Designing a nanobody against an antibiotic biosynthesis monooxygenase

The target, an antibiotic biosynthesis monooxygenase from Alphaproteobacteria: MTHTFFNIITLPEGDDTEALKAWAAVGDWMEQQPGFLGSTLYRNRRQPNTLINKGRYETEDSFMASVKNPEFQRLSQVLTDLGVERLAGLYDEIKSFGAGGN

The starting nanobody: QVQLQESGGGLVQAGGSLRLSCAASGHTSSIKIVGWFRQAPGKEREFVGAIILRYEITSYADSVKDRFTISRDNAKNTVYLEMNNLKPEDTAVYYCAAPTWATFFFDEPELYQYWGQGTQVTVSS

The site on the target combines a helical surface, running from F63 to D81, with the strand from E85 to L90 and nearby F5. The nanobody meets it mainly through CDR3, with help from CDR1 and CDR2. Residues are numbered sequentially along each chain, without an antibody numbering scheme.

All structures here are computed, and each outcome rests on a prediction model's score for the interface, with nothing measured. Every design is compared with the parent sequence, meaning the best one so far.

What happens when the binder takes R54L, Y55F and F104L together? In CDR2, R54 forms a salt bridge with target E85 and Y55 grazes target L87. In CDR3, F104 rests against L87 and shares a backbone hydrogen bond with target A88. The design is expected to be a much weaker binder and is dropped. It has no reliable pose, so the loss cannot be traced to one contact.

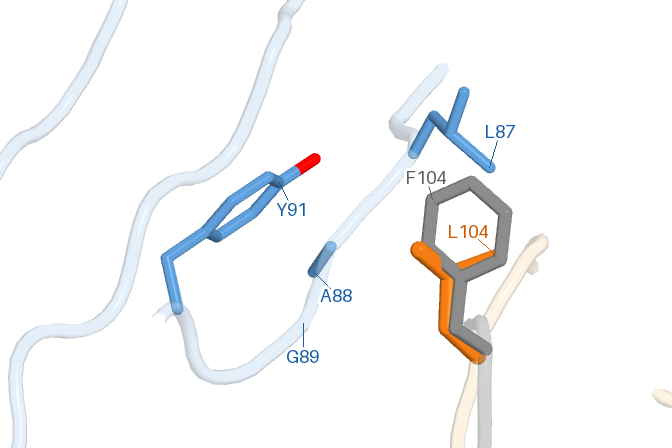
F104L beside target L87, A88, G89 and Y91, with the old side chain gray, the new one orange and target residues blue. The close-ups each come from a single predicted structure, whose polar contacts are dashed; the text counts only contacts that most of the models share.

What does F104L do alone, at that same contact with target L87 and A88? It is computed to be unfavorable, though less so than the triple substitution, and is set aside. The pose is again uncertain. Leucine is hydrophobic but may lack the broad ring surface that suits this strand, and the CDR2 pair apparently added a cost of its own.

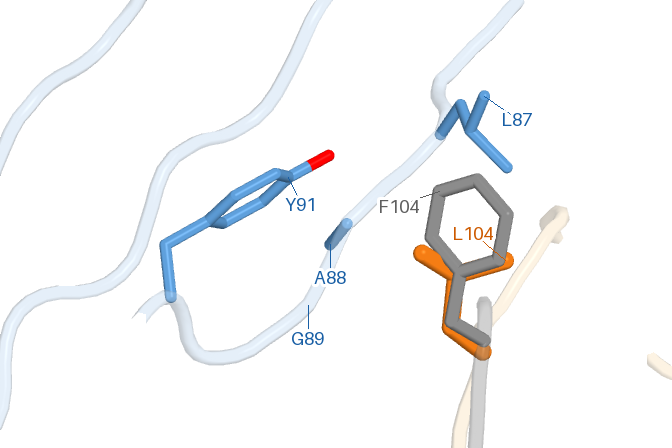
F104L with target L87, A88, G89 and Y91.

How do I52N and E110V fare? Binder I52, in CDR2, only brushes target L87, while E110, in CDR3, lies against target K68 and forms a salt bridge with it. The result is a poorer predicted binder, so the parent sequence stands. N52 still brushes L87. V110 touches K68 but cannot pair with its charge, and binder L111 loses its own contact with K68. The missing salt bridge is a plausible cause, though I52N may contribute.

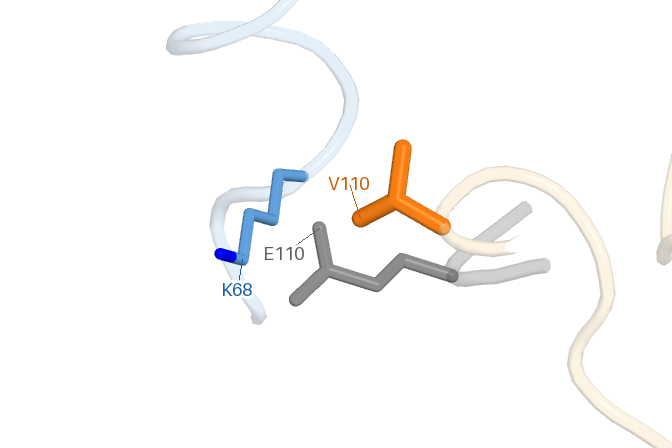
E110V with target K68.

What comes of combining K32N, T103Q and F104Y? Binder K32, in CDR1, makes a salt bridge with target E85, T103 skims target A88, and F104 sits on target L87. The combination is expected to hurt and is not kept. No dependable pose emerges. Asparagine removes a positive charge and tyrosine adds a polar hydroxyl, but the three effects cannot be separated.

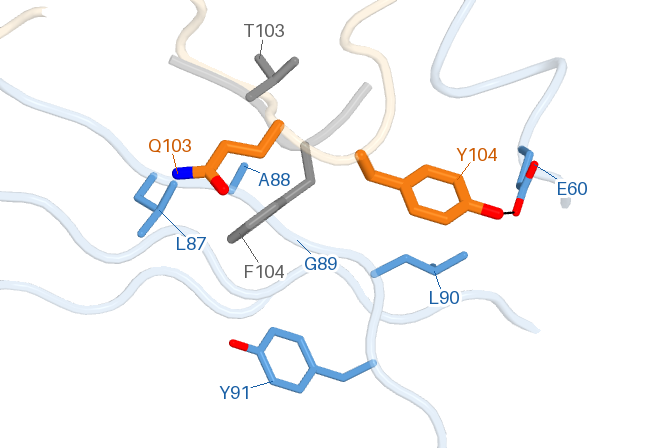
F104Y and T103Q with target E60 and L87 through Y91.

How does F104I compare, with isoleucine replacing the ring that lies on target L87? It is far inferior by the score and is discarded. The model cannot place this binder with confidence. Isoleucine branches close to the backbone and, like leucine, has no flat face, so shape seems to matter here beyond hydrophobicity.

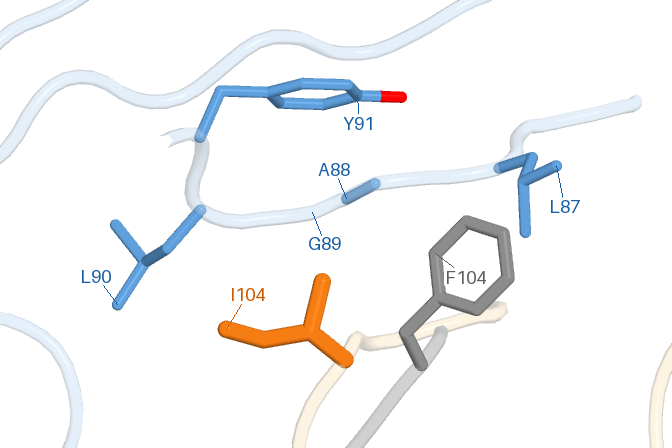
F104I with target L87 through Y91.

What is the effect of P99K, at a CDR3 position with no steady target contact? The design is expected to be a much stronger binder and becomes the parent sequence. K99 makes no steady contact either, but its neighbors do more: T100 gains a hydrogen bond to target Q77, W101 reaches target F5, and T103 settles against target A88. Binder K32 stops packing against target E85 but keeps the salt bridge. Removing proline's backbone constraint may let the loop seat itself better.

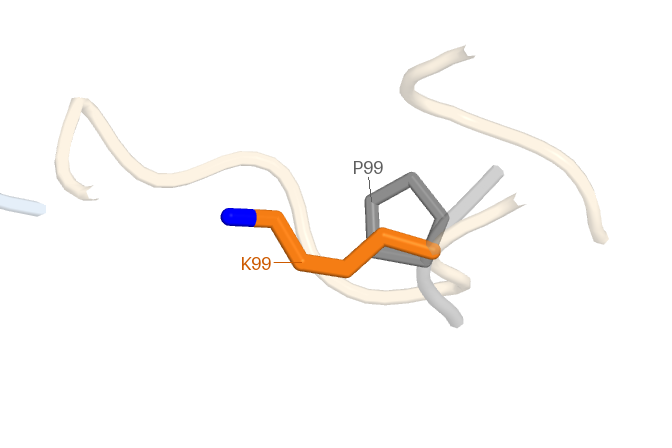
P99K, with no target residue close enough to be drawn.

What about A102L? Binder A102, in CDR3, touches target L87 and shares a backbone hydrogen bond with target A88. The substitution is computed to be strongly unfavorable and is left behind. L102 keeps both contacts and adds a backbone bond to target R86, but binder T100 loses its packing on target Q77 and its backbone bond to target T80. The larger side chain probably shifts the loop away from the helix.

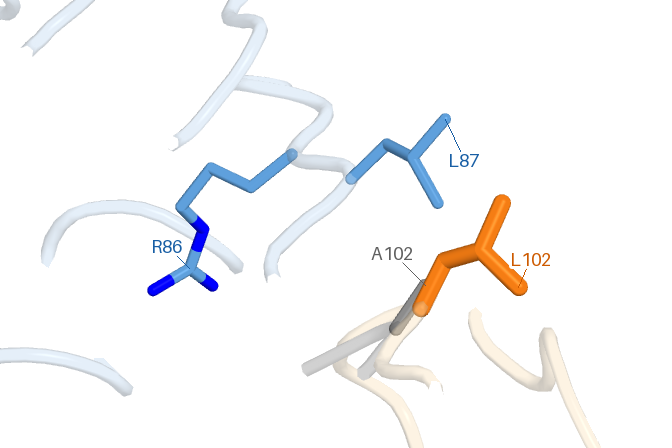
A102L with target R86 and L87.

How does the binder respond to Y55H with F105G? Y55 now lies against target L87, and F105, in CDR3, covers target F63, M64, G89 and L90. This is a far poorer predicted binder and is not carried forward. Its pose is unresolved. Glycine removes a ring that spans helix and strand and also loosens the backbone, a likely cost, although histidine may share the blame.

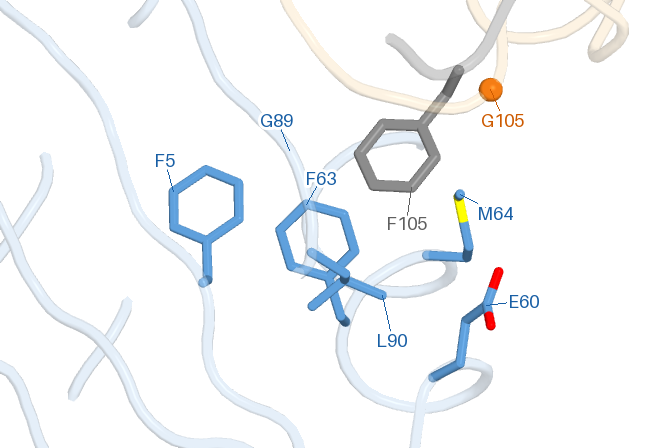
F105G, laid onto the parent sequence's pose, with target F5, E60, F63, M64, G89 and L90.

What follows from F105I and L111Q? Binder F105 occupies the patch around target F63 and M64, and L111 leans on target V67 and K68. The pair is expected to hurt badly and is dropped. No convincing pose is found. One substitution shrinks a hydrophobic contact and the other makes one polar, so either could be responsible.

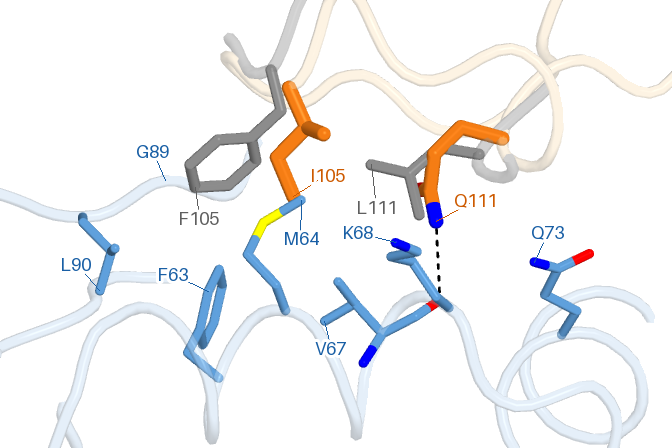
F105I and L111Q with target F63, M64, V67, K68, Q73, G89 and L90.

Where do S30R and Y55F lead? Binder S30, in CDR1, has only glancing contact with target Q77 and T80, and Y55 rests on target L87. The score is essentially unchanged, and the parent sequence stays. R30 lies along Q77 and forms a salt bridge with target D81, while F55 keeps the L87 contact. The new bridge may be worth little, or losing the tyrosine hydroxyl may offset it.

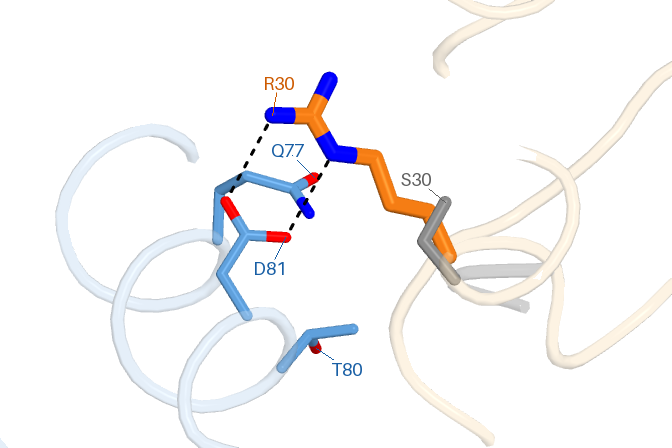
S30R with target Q77, T80 and D81.

What if F104R is paired with L111W? The outgoing binder residues cover target L87 and target V67 and K68, respectively. The design is expected to be a much weaker binder and is set aside. It yields no trustworthy pose. Arginine brings charge to a hydrophobic contact and tryptophan may crowd the helix, though neither is tested alone.

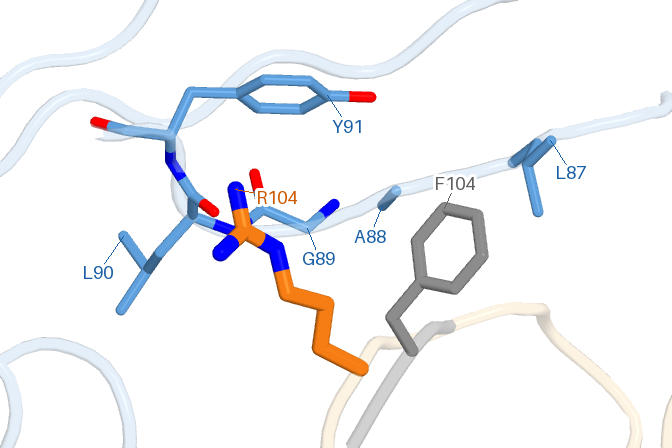
F104R, laid onto the parent sequence's pose, with target L87 through Y91.

How do R54L, Y55F and T100N work together? Binder R54 pairs with target E85 and Y55 touches target L87. T100 packs against target Q77 and hydrogen bonds to it and, through the backbone, to target T80. The set is far inferior by the score and is not kept. N100 preserves those contacts and adds packing on T80 and a backbone bond to target R86, binder Y114 gains a hydrogen bond to Q77, and F55 stays on L87. L54, however, hardly reaches E85. The lost salt bridge may outweigh all the additions.

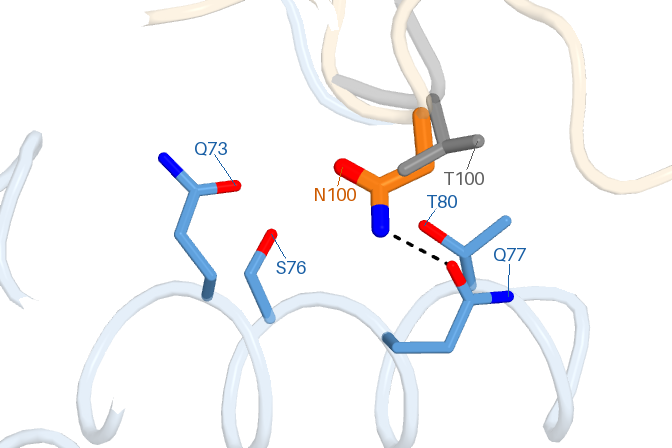
T100N with target Q73, S76, Q77 and T80.

What happens with T103F and F105A? Binder T103 sits against target A88, and F105 against target F63, M64, G89 and L90. The pair is computed to be highly unfavorable and is discarded. F103 takes over much of the patch, touching target F63, M64, V67, A88 and G89, while A105 retains only M64. Binder A102 gains a backbone bond to target R86, but W101 loses target F5 and V67. A ring arriving from a different position seems to disturb its neighbors.

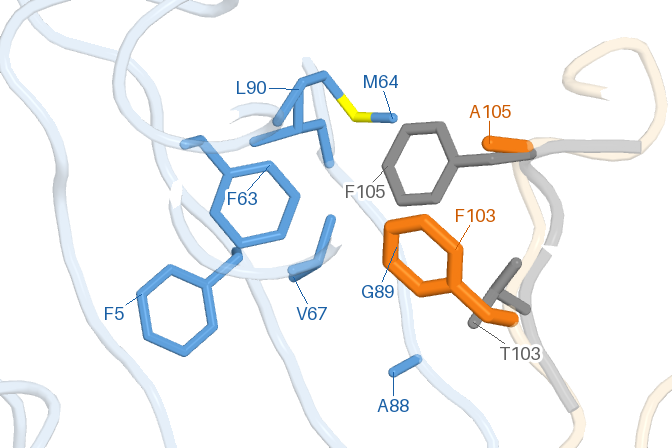
T103F and F105A with target F5, F63, M64, V67, A88, G89 and L90.

How does S30R fare alongside I33T? Binder S30 skims target Q77 and T80, and I33, also in CDR1, has no steady target contact. This is a better predicted binder, and both substitutions enter the parent sequence. R30 again lies on Q77 and bridges to target D81, while T33 stays off the target. Since the same bridge brought no net gain with Y55F, the partner substitution seems to matter, perhaps through loop shape.

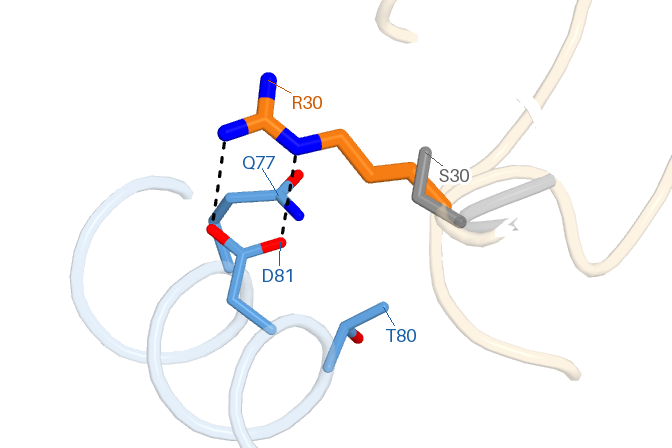
S30R with target Q77, T80 and D81.

What do T100Y and F105S do? Binder T100 holds target Q77 and T80, and F105 now touches target F5 as well as F63, M64, G89 and L90. They are expected to hurt greatly and are dropped. Y100 spreads over target Q73, S76 and Q77, bonding to the Q73 backbone and keeping the T80 bond. S105 merely grazes M64, which binder L111 now reaches, and T103 loses target A88. Uncovering the hydrophobic patch is the likeliest cost.

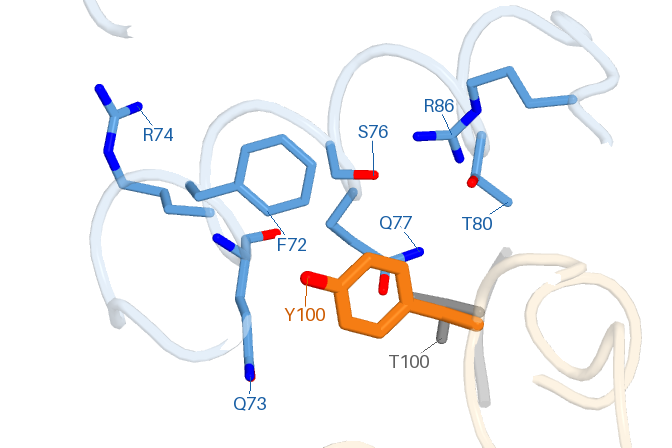
T100Y with target F72, Q73, R74, S76, Q77, T80 and R86.

What is the result of E56G, T103N and D107G? Binder E56, in CDR2, and D107, in CDR3, make no steady target contact, while T103 touches target A88. The design is superior by the score and becomes the parent sequence. N103 still touches A88 and neither glycine engages the target, so contacts do not explain the gain. Added flexibility or reduced negative charge could contribute.

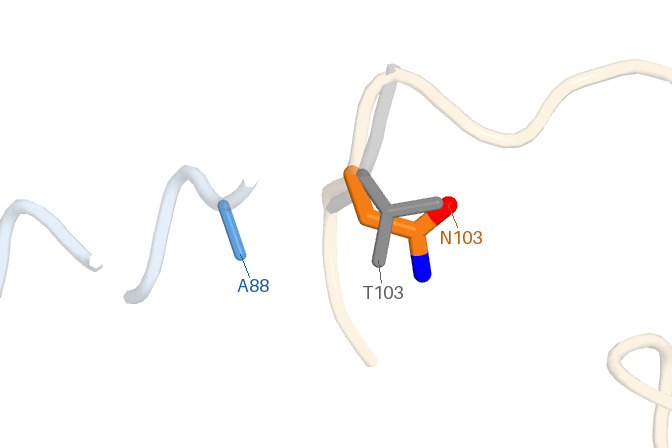
T103N with target A88.

What happens on reverting R30S and N103T? Binder R30 forms the salt bridge with target D81, and N103 rests on target A88. The design is expected to be a weaker binder, so both reversions are declined. S30 only brushes target Q77 and T80, and T103 has little contact with A88. This suggests that at least one of R30 and N103 is useful.

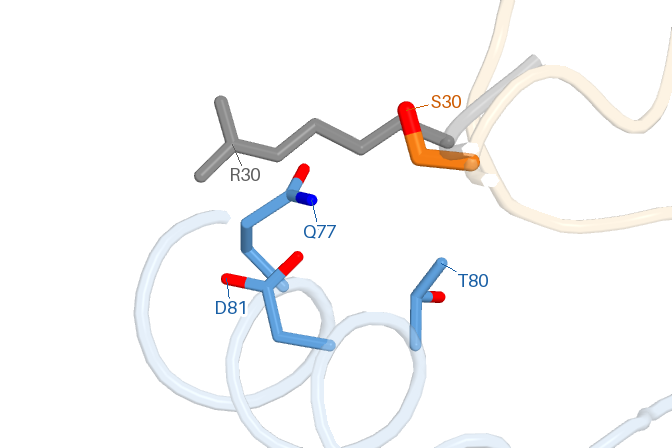
R30S with target Q77, T80 and D81.

The best design overall carries S30R, I33T, E56G, P99K, T103N and D107G. It has a confidently modelled interface and is a far better predicted binder than the starting nanobody.

Its sequence: QVQLQESGGGLVQAGGSLRLSCAASGHTSRIKTVGWFRQAPGKEREFVGAIILRYGITSYADSVKDRFTISRDNAKNTVYLEMNNLKPEDTAVYYCAAKTWANFFFGEPELYQYWGQGTQVTVSS

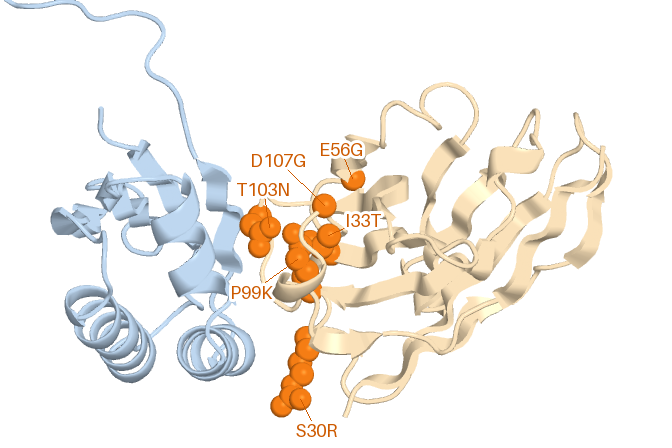
The final complex, with the target pale blue, the binder pale orange and side chains that differ from the start as orange spheres.

The predictions favor a CDR3 that pairs its backbone with target A88 and covers the neighboring hydrophobic surface with rings. Binder F104 lies on target L87, F105 on target F5, F63, M64, G89 and L90, and W101, which was never varied, on target V67, F72, R86 and A88. Every design replacing either phenylalanine scores lower, though only position 104 was changed alone. Around this core, the preferred binder has a small residue at 102, compact polar ones at 100 and 103, leucine at 111 against target V67 and K68, and lysine in place of proline at 99.

At the rim, the predictions favor complementary charges: binder R30 for target D81, K32 and R54 for target E85, and E108 and E110 for target K68, although none of these is tested in isolation. They argue against shrinking or relocating the rings, adding bulk at 102 and neutralizing the salt bridges. Extra contacts do not ensure a better prediction, and residues that stay off the target can still matter.